The target is a DUF192 domain-containing protein from Candidatus Jorgensenbacteria.

Target sequence: MRVARAFNKTKNTLVSQNVLLLETIKEKTKGMLAFREPRAVYFETRWGIYTFGMKFAIDIAVLNNGGEIIAIRKNMKPRRLFFWNPKFKKVLELPAGSAIELGNEICISP

Starting binder sequence: MEYGEELSEFLSILEKNVKNPKHTKATVSMMRKIIKMIKKVLEDGDEEDLQKVLSEIFKFLNDN

Predicted structure:
Amino acid sequence: MRVARAFNKTKNTLVSQNVLLLETIKEKTKGMLAFREPRAVYFETRWGIYTFGMKFAIDIAVLNNGGEIIAIRKNMKPRRLFFWNPKFKKVLELPAGSAIELGNEICISP
Amino acid sequence: MEYGEELSEFLSILEKNVKNPKHTKATVSMMRKIIKMIKKVLEDGDEEDLQKVLSEIFKFLNDN
Repeated sequence: MRVARAFNKTKNTLVSQNVLLLETIKEKTKGMLAFREPRAVYFETRWGIYTFGMKFAIDIAVLNNGGEIIAIRKNMKPRRLFFWNPKFKKVLELPAGSAIELGNEICISP
Repeated sequence: MEYGEELSEFLSILEKNVKNPKHTKATVSMMRKIIKMIKKVLEDGDEEDLQKVLSEIFKFLNDN
């Protein structure tokens, strides 16, 4: 499983040093559900996020191709659903309270 | 109901996207099934109907 760094270019702040890149269907299916504690993950999906089975809140950002956050859900509690315009597929899931806002430009680099 | 707004939001997305010719027949078929189920839940569904539609949505999200 590969790791990347997420940086908020708009705020000039480090979002995460260790973003797990989820690539397989098995990894995407598990998402953050496979972890005992919140952690940064990145994957691509178009049709939504669900937090059933989770025991902690997370922040979710959906990015366009330029890395701009076009949809955001902060402090998303367990047992919730989040949907957005499916033309966008880049998803960054982060621990709750992460330094991100709608319109911020995020750089994700290996 | 607990997920009414979220289901209404997804319903709107699906109804726009079933018209998109880029989707496969299988994907369109799943979207139409889920549209019908969401409409039933929003209209007069009970907890069992809600759990069924959530299960189908989860399957759709995992497959697409």

All structures and effects on binding described here are computed, not measured.

## Round 1: N62F and N64K

Problem: What do N62F and N64K do at the binder's C-terminus?

Solution: Predicted affinity falls, so the starting design remains the reference. N62 hydrogen-bonds to target Y50, and N64 rests against target W47. The variant cannot be placed reliably, perhaps because phenylalanine cannot make that hydrogen bond.

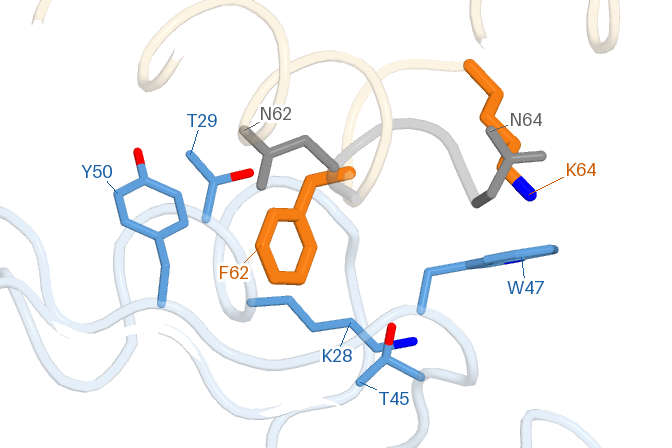
N62F and N64K near target W47 and Y50, with old side chains gray, new ones orange and target residues blue. The close-ups each come from a single predicted structure, whose polar contacts are dashed; only those that persist from model to model count as bonds in the text.

## Round 2: L54I and L61A

Problem: How does the binder's third helix respond to L54I and L61A?

Solution: Predicted affinity rises sharply, and this becomes the reference. L54 only grazed target F52 and L81, whereas I54 settles against F52. L61 met target W47, G48, Y50 and F83, but A61 keeps just Y50. Binder I57 gains target Y50, and binder N64 leaves target W47. A better fit at position 54 may outweigh the losses, though neither edit is tested alone.

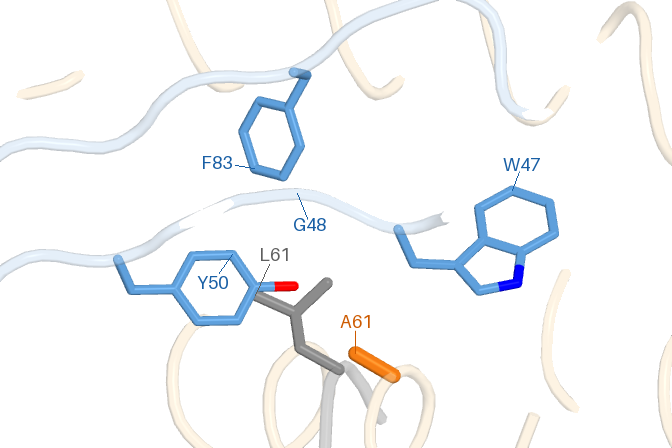
L61A beside target W47, G48, Y50 and F83.

## Round 3: E6M and F60M

Problem: What happens with E6M in the binder's first helix and F60M in its third?

Solution: The pair is predicted to impair binding severely, leaving no dependable pose. E6 forms a salt bridge with target R80 and touches target L81, while F60 lies against target W47. Methionine offers neither the charge nor the ring.

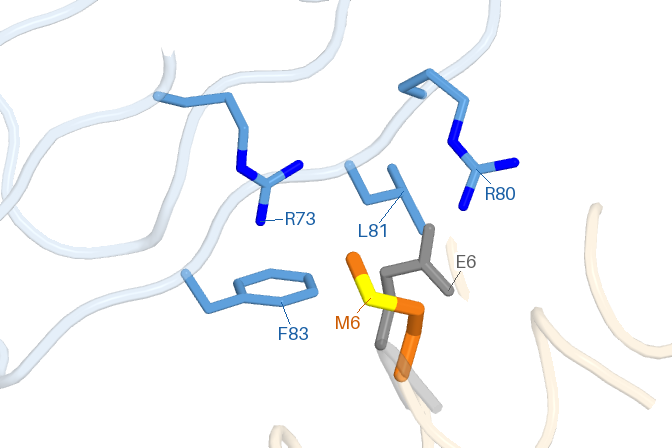
E6M laid onto the reference pose, near target R80 and L81.

## Round 4: E6K and A61Q

Problem: How does the binder fare with E6K and A61Q?

Solution: It is a much poorer predicted binder, with uncertain placement. Lysine could repel target R80, E6's salt-bridge partner, while glutamine brings a polar amide where A61 meets target Y50.

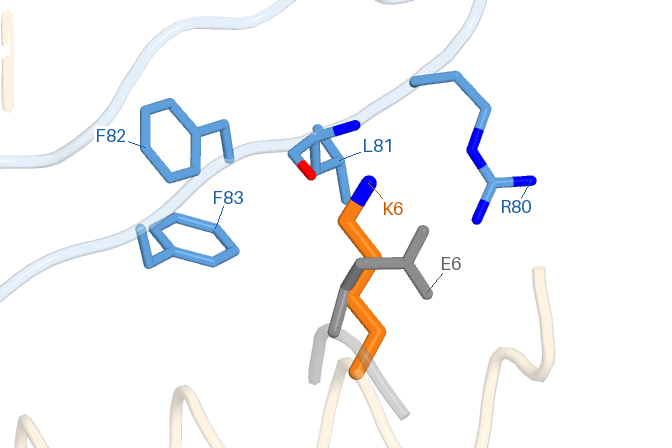
E6K laid onto the reference pose, near target R80 and L81.

## Round 5: I57L and F58W

Problem: What follows from I57L and F58W, neighbors in the third helix?

Solution: Predicted affinity drops steeply. L57 keeps I57's contacts with target Y50 and F83, but W58 trades target F52 for T29 while retaining Y50. The binder shifts: its I54 and N62 gain contacts, but its F10 loses target W47 and its I13 loses target F83 and P86. The larger ring may be pushing it out of position.

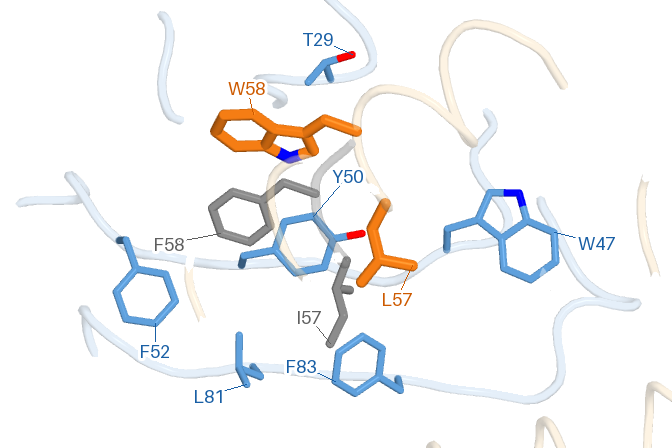
I57L and F58W among target T29, Y50, F52 and F83.

## Round 6: E6D and F60L

Problem: What is the effect of E6D with F60L?

Solution: The design is predicted to bind far more weakly. D6 still touches target L81 but loses the salt bridge to R80, probably because aspartate is shorter. L60 keeps F60's contact with target W47. Elsewhere, binder L7 gains target L81 and binder E47 pairs with target R79, while binder N17 and F58 lose target W47 and F52, respectively.

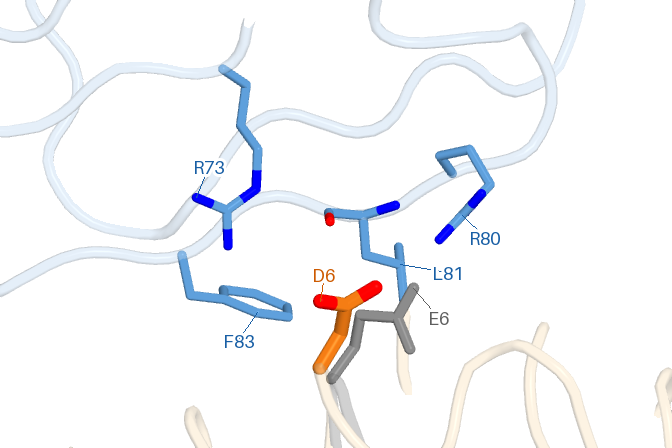
E6D beside target R80 and L81.

## Round 7: E2K and F60L

Problem: What if F60L comes with E2K, in the binder's N-terminal loop?

Solution: Predicted affinity decreases greatly, and the pose is unresolved. E2 has no lasting target contact, so suspicion falls on removing F60's ring from target W47, although a lysine near target R79 could also be unfavorable.

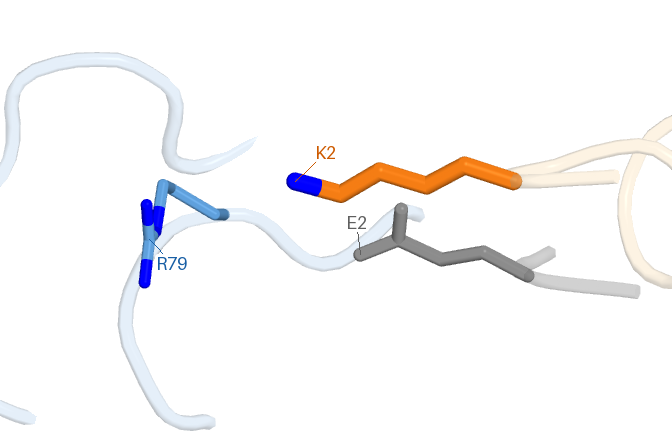
E2K near target R79.

## Round 8: I13K and F60V

Problem: How do I13K, in the first helix, and F60V affect the design?

Solution: They are predicted to impair binding heavily, and no clear arrangement emerges. I13 nestles against target F83, W84 and P86, a nonpolar patch likely to disfavor lysine's charge. Valine also offers target W47 less surface than F60 does.

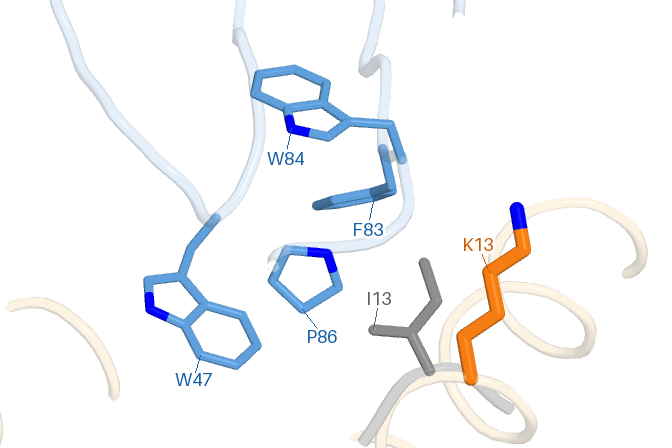
I13K laid onto the reference pose, near target F83, W84 and P86.

## Round 9: E6R and F58Y

Problem: What comes of combining E6R and F58Y?

Solution: The result is a far poorer predicted binder that cannot be positioned with confidence. Arginine replaces E6's attraction to target R80 with a like charge. Tyrosine adds a hydroxyl where F58 meets target Y50 and F52, possibly a further cost.

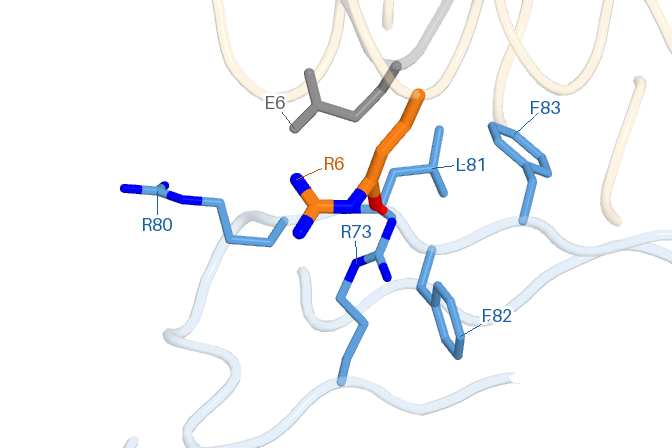
E6R near target R80 and L81.

## Round 10: E2I and Y3D

Problem: How does the binder's N-terminal loop take E2I and Y3D?

Solution: Predicted affinity falls a long way, with no trustworthy pose. E2 has no regular partner, but Y3 lies against target F52, R79 and L81 and hydrogen-bonds to R79's backbone. Small, charged aspartate probably cannot cover that surface.

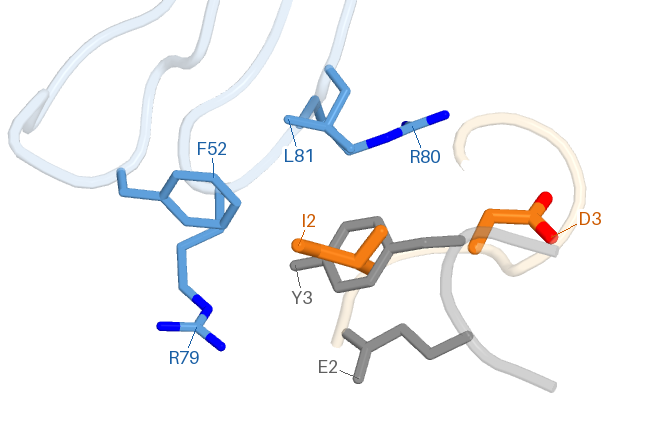
E2I and Y3D near target F52, R79 and L81.

## Round 11: A61L and N62E

Problem: What do A61L and N62E do near the end of the third helix?

Solution: The design is predicted to bind more tightly and becomes the reference. A61 touched only target Y50, whereas the restored L61 reaches target W47, G48, I49 and F83. N62 only brushed target T29, but E62 rests on it and hydrogen-bonds to target Y50. Binder Y3 swaps target L81 for R80, binder I13 swaps target P86 for W47, and binder F10 loses target W47. Fuller packing and the hydrogen bond may both contribute.

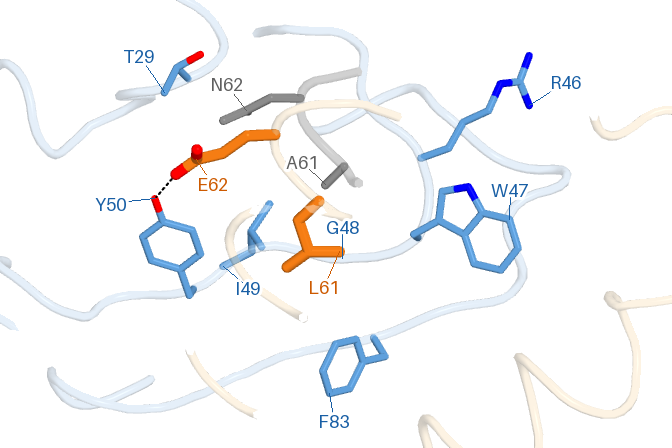
A61L and N62E among target T29, W47, G48, I49, Y50 and F83.

## Round 12: V53L and K59R

Problem: Do V53L and K59R, both in the third helix, make a difference?

Solution: Predicted affinity decreases sharply, and the placement becomes uncertain. Neither V53 nor K59 touches the target consistently, so the contacts do not explain this result.

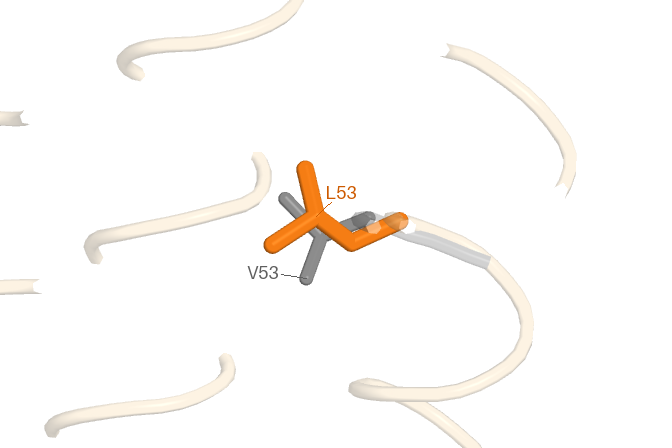
V53L laid onto the reference pose, with no target residue close enough to draw.

## Round 13: Y3F and E9I

Problem: What happens with Y3F and, in the first helix, E9I?

Solution: Binding is predicted to be much weaker, with no settled pose. Y3 contacts target F52 and R80 and hydrogen-bonds to the backbone of R79, a bond that may need the hydroxyl phenylalanine lacks. E9 only skims target F83, but its replacement could matter too.

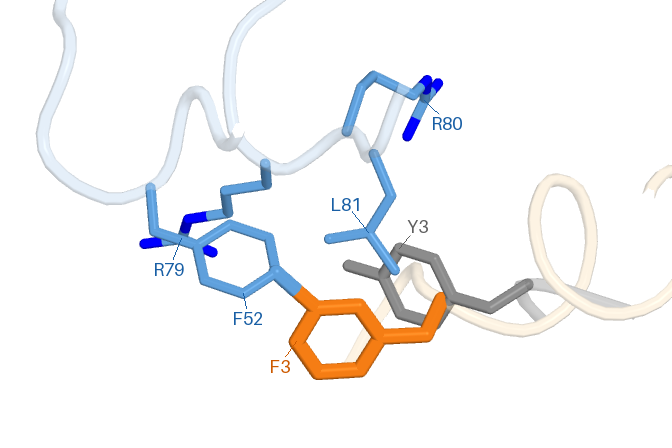
Y3F near target F52, R79 and R80.

## Round 14: E6N and F60Y

Problem: How does the binder respond to E6N and F60Y?

Solution: Predicted affinity falls markedly, and the complex is poorly defined. Neutral asparagine cannot reproduce E6's salt bridge to target R80. Tyrosine keeps a ring for target W47, but its hydroxyl may fit badly.

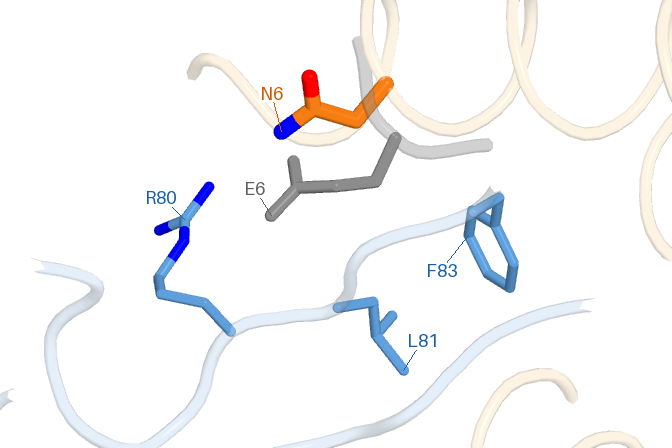
E6N laid onto the reference pose, near target R80 and L81.

## Round 15: E6Y and N17I

Problem: What do E6Y and N17I do in the first helix?

Solution: They make a much poorer predicted binder, whose position is unclear. Tyrosine gives up E6's charge pairing with target R80, and branched isoleucine may disturb N17's fit against target W47 and P86.

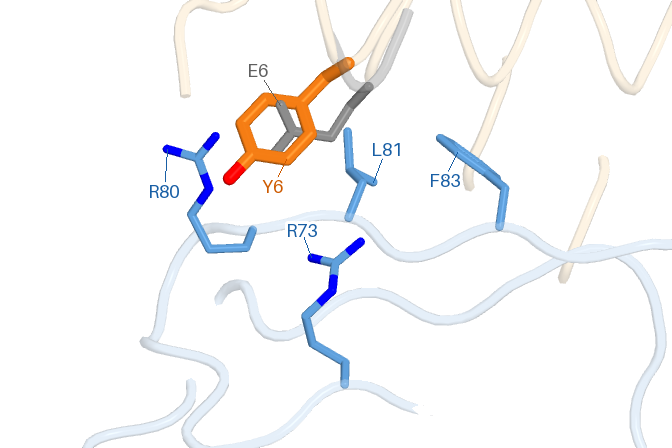
E6Y laid onto the reference pose, near target R80 and L81.

## Round 16: E6M and E9W

Problem: What if E6M is paired with E9W, one helical turn away?

Solution: The pair is predicted to impair binding greatly, and no reliable pose appears. Methionine cannot form E6's salt bridge with target R80, while bulky tryptophan may crowd target F83, which E9 only grazes.

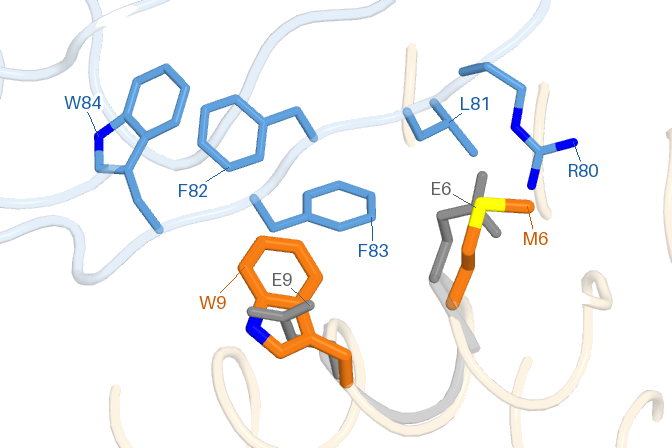
E6M and E9W laid onto the reference pose, near target R80, L81 and F83.

## Round 17: Y3W and F60L

Problem: Where do Y3W and F60L leave the design?

Solution: Predicted affinity drops substantially, and the pose is in doubt. Tryptophan may not match Y3's fit against target F52 and R80 or its bond to R79's backbone. Leucine also removes F60's ring from target W47.

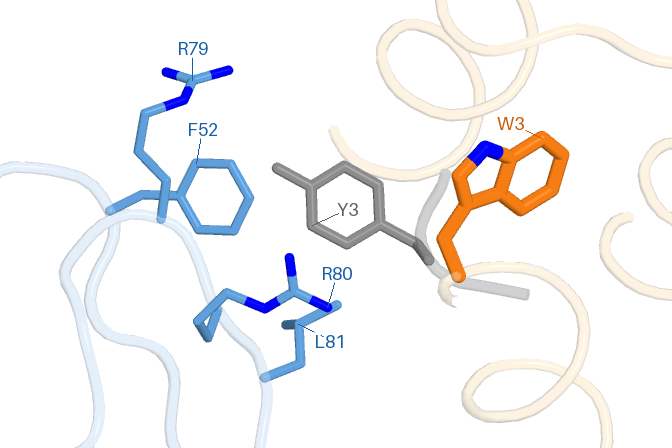
Y3W near target F52, R79 and R80.

## What this target wants

The best design comes from round 11. It differs from the start only by L54I and N62E, and is predicted to bind far more tightly.

Final binder sequence: MEYGEELSEFLSILEKNVKNPKHTKATVSMMRKIIKMIKKVLEDGDEEDLQKVISEIFKFLEDN

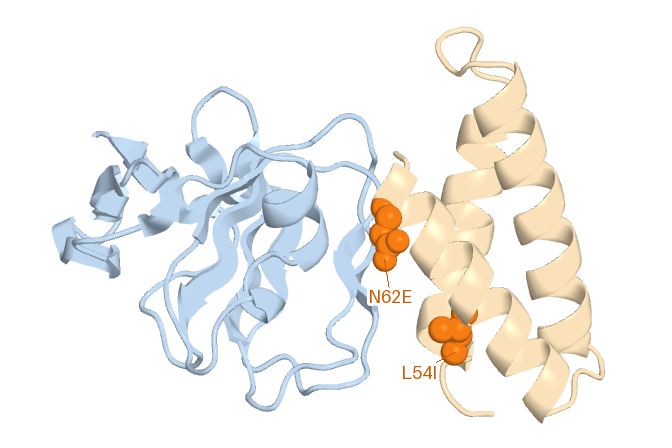
The final complex, with the target pale blue, the binder pale orange and side chains that differ from the start as orange spheres.

The predictions favor nonpolar side chains over the target's aromatic surface. Binder F10, I13, I57 and L61 cover target F83, and binder F58 meets target Y50, F52 and L81. Target W47 is surrounded by binder I13, L14, N17, H23, M31, F60 and L61. Isoleucine at binder position 54 accompanies the largest predicted gain, although alanine at 61 arrived with it and later reverted.

Three polar anchors are also favored: binder Y3 bonding to the backbone of target R79, binder E6 pairing with target R80, and binder E62 bonding to target Y50.

The predictions argue against replacing binder Y3, E6 or F60, even with similar residues, and against a charge at position 13 or a larger side chain at 58. Because edits always come in pairs, these lessons are inferences, best supported at positions 6 and 60, where many different pairings all lower predicted affinity.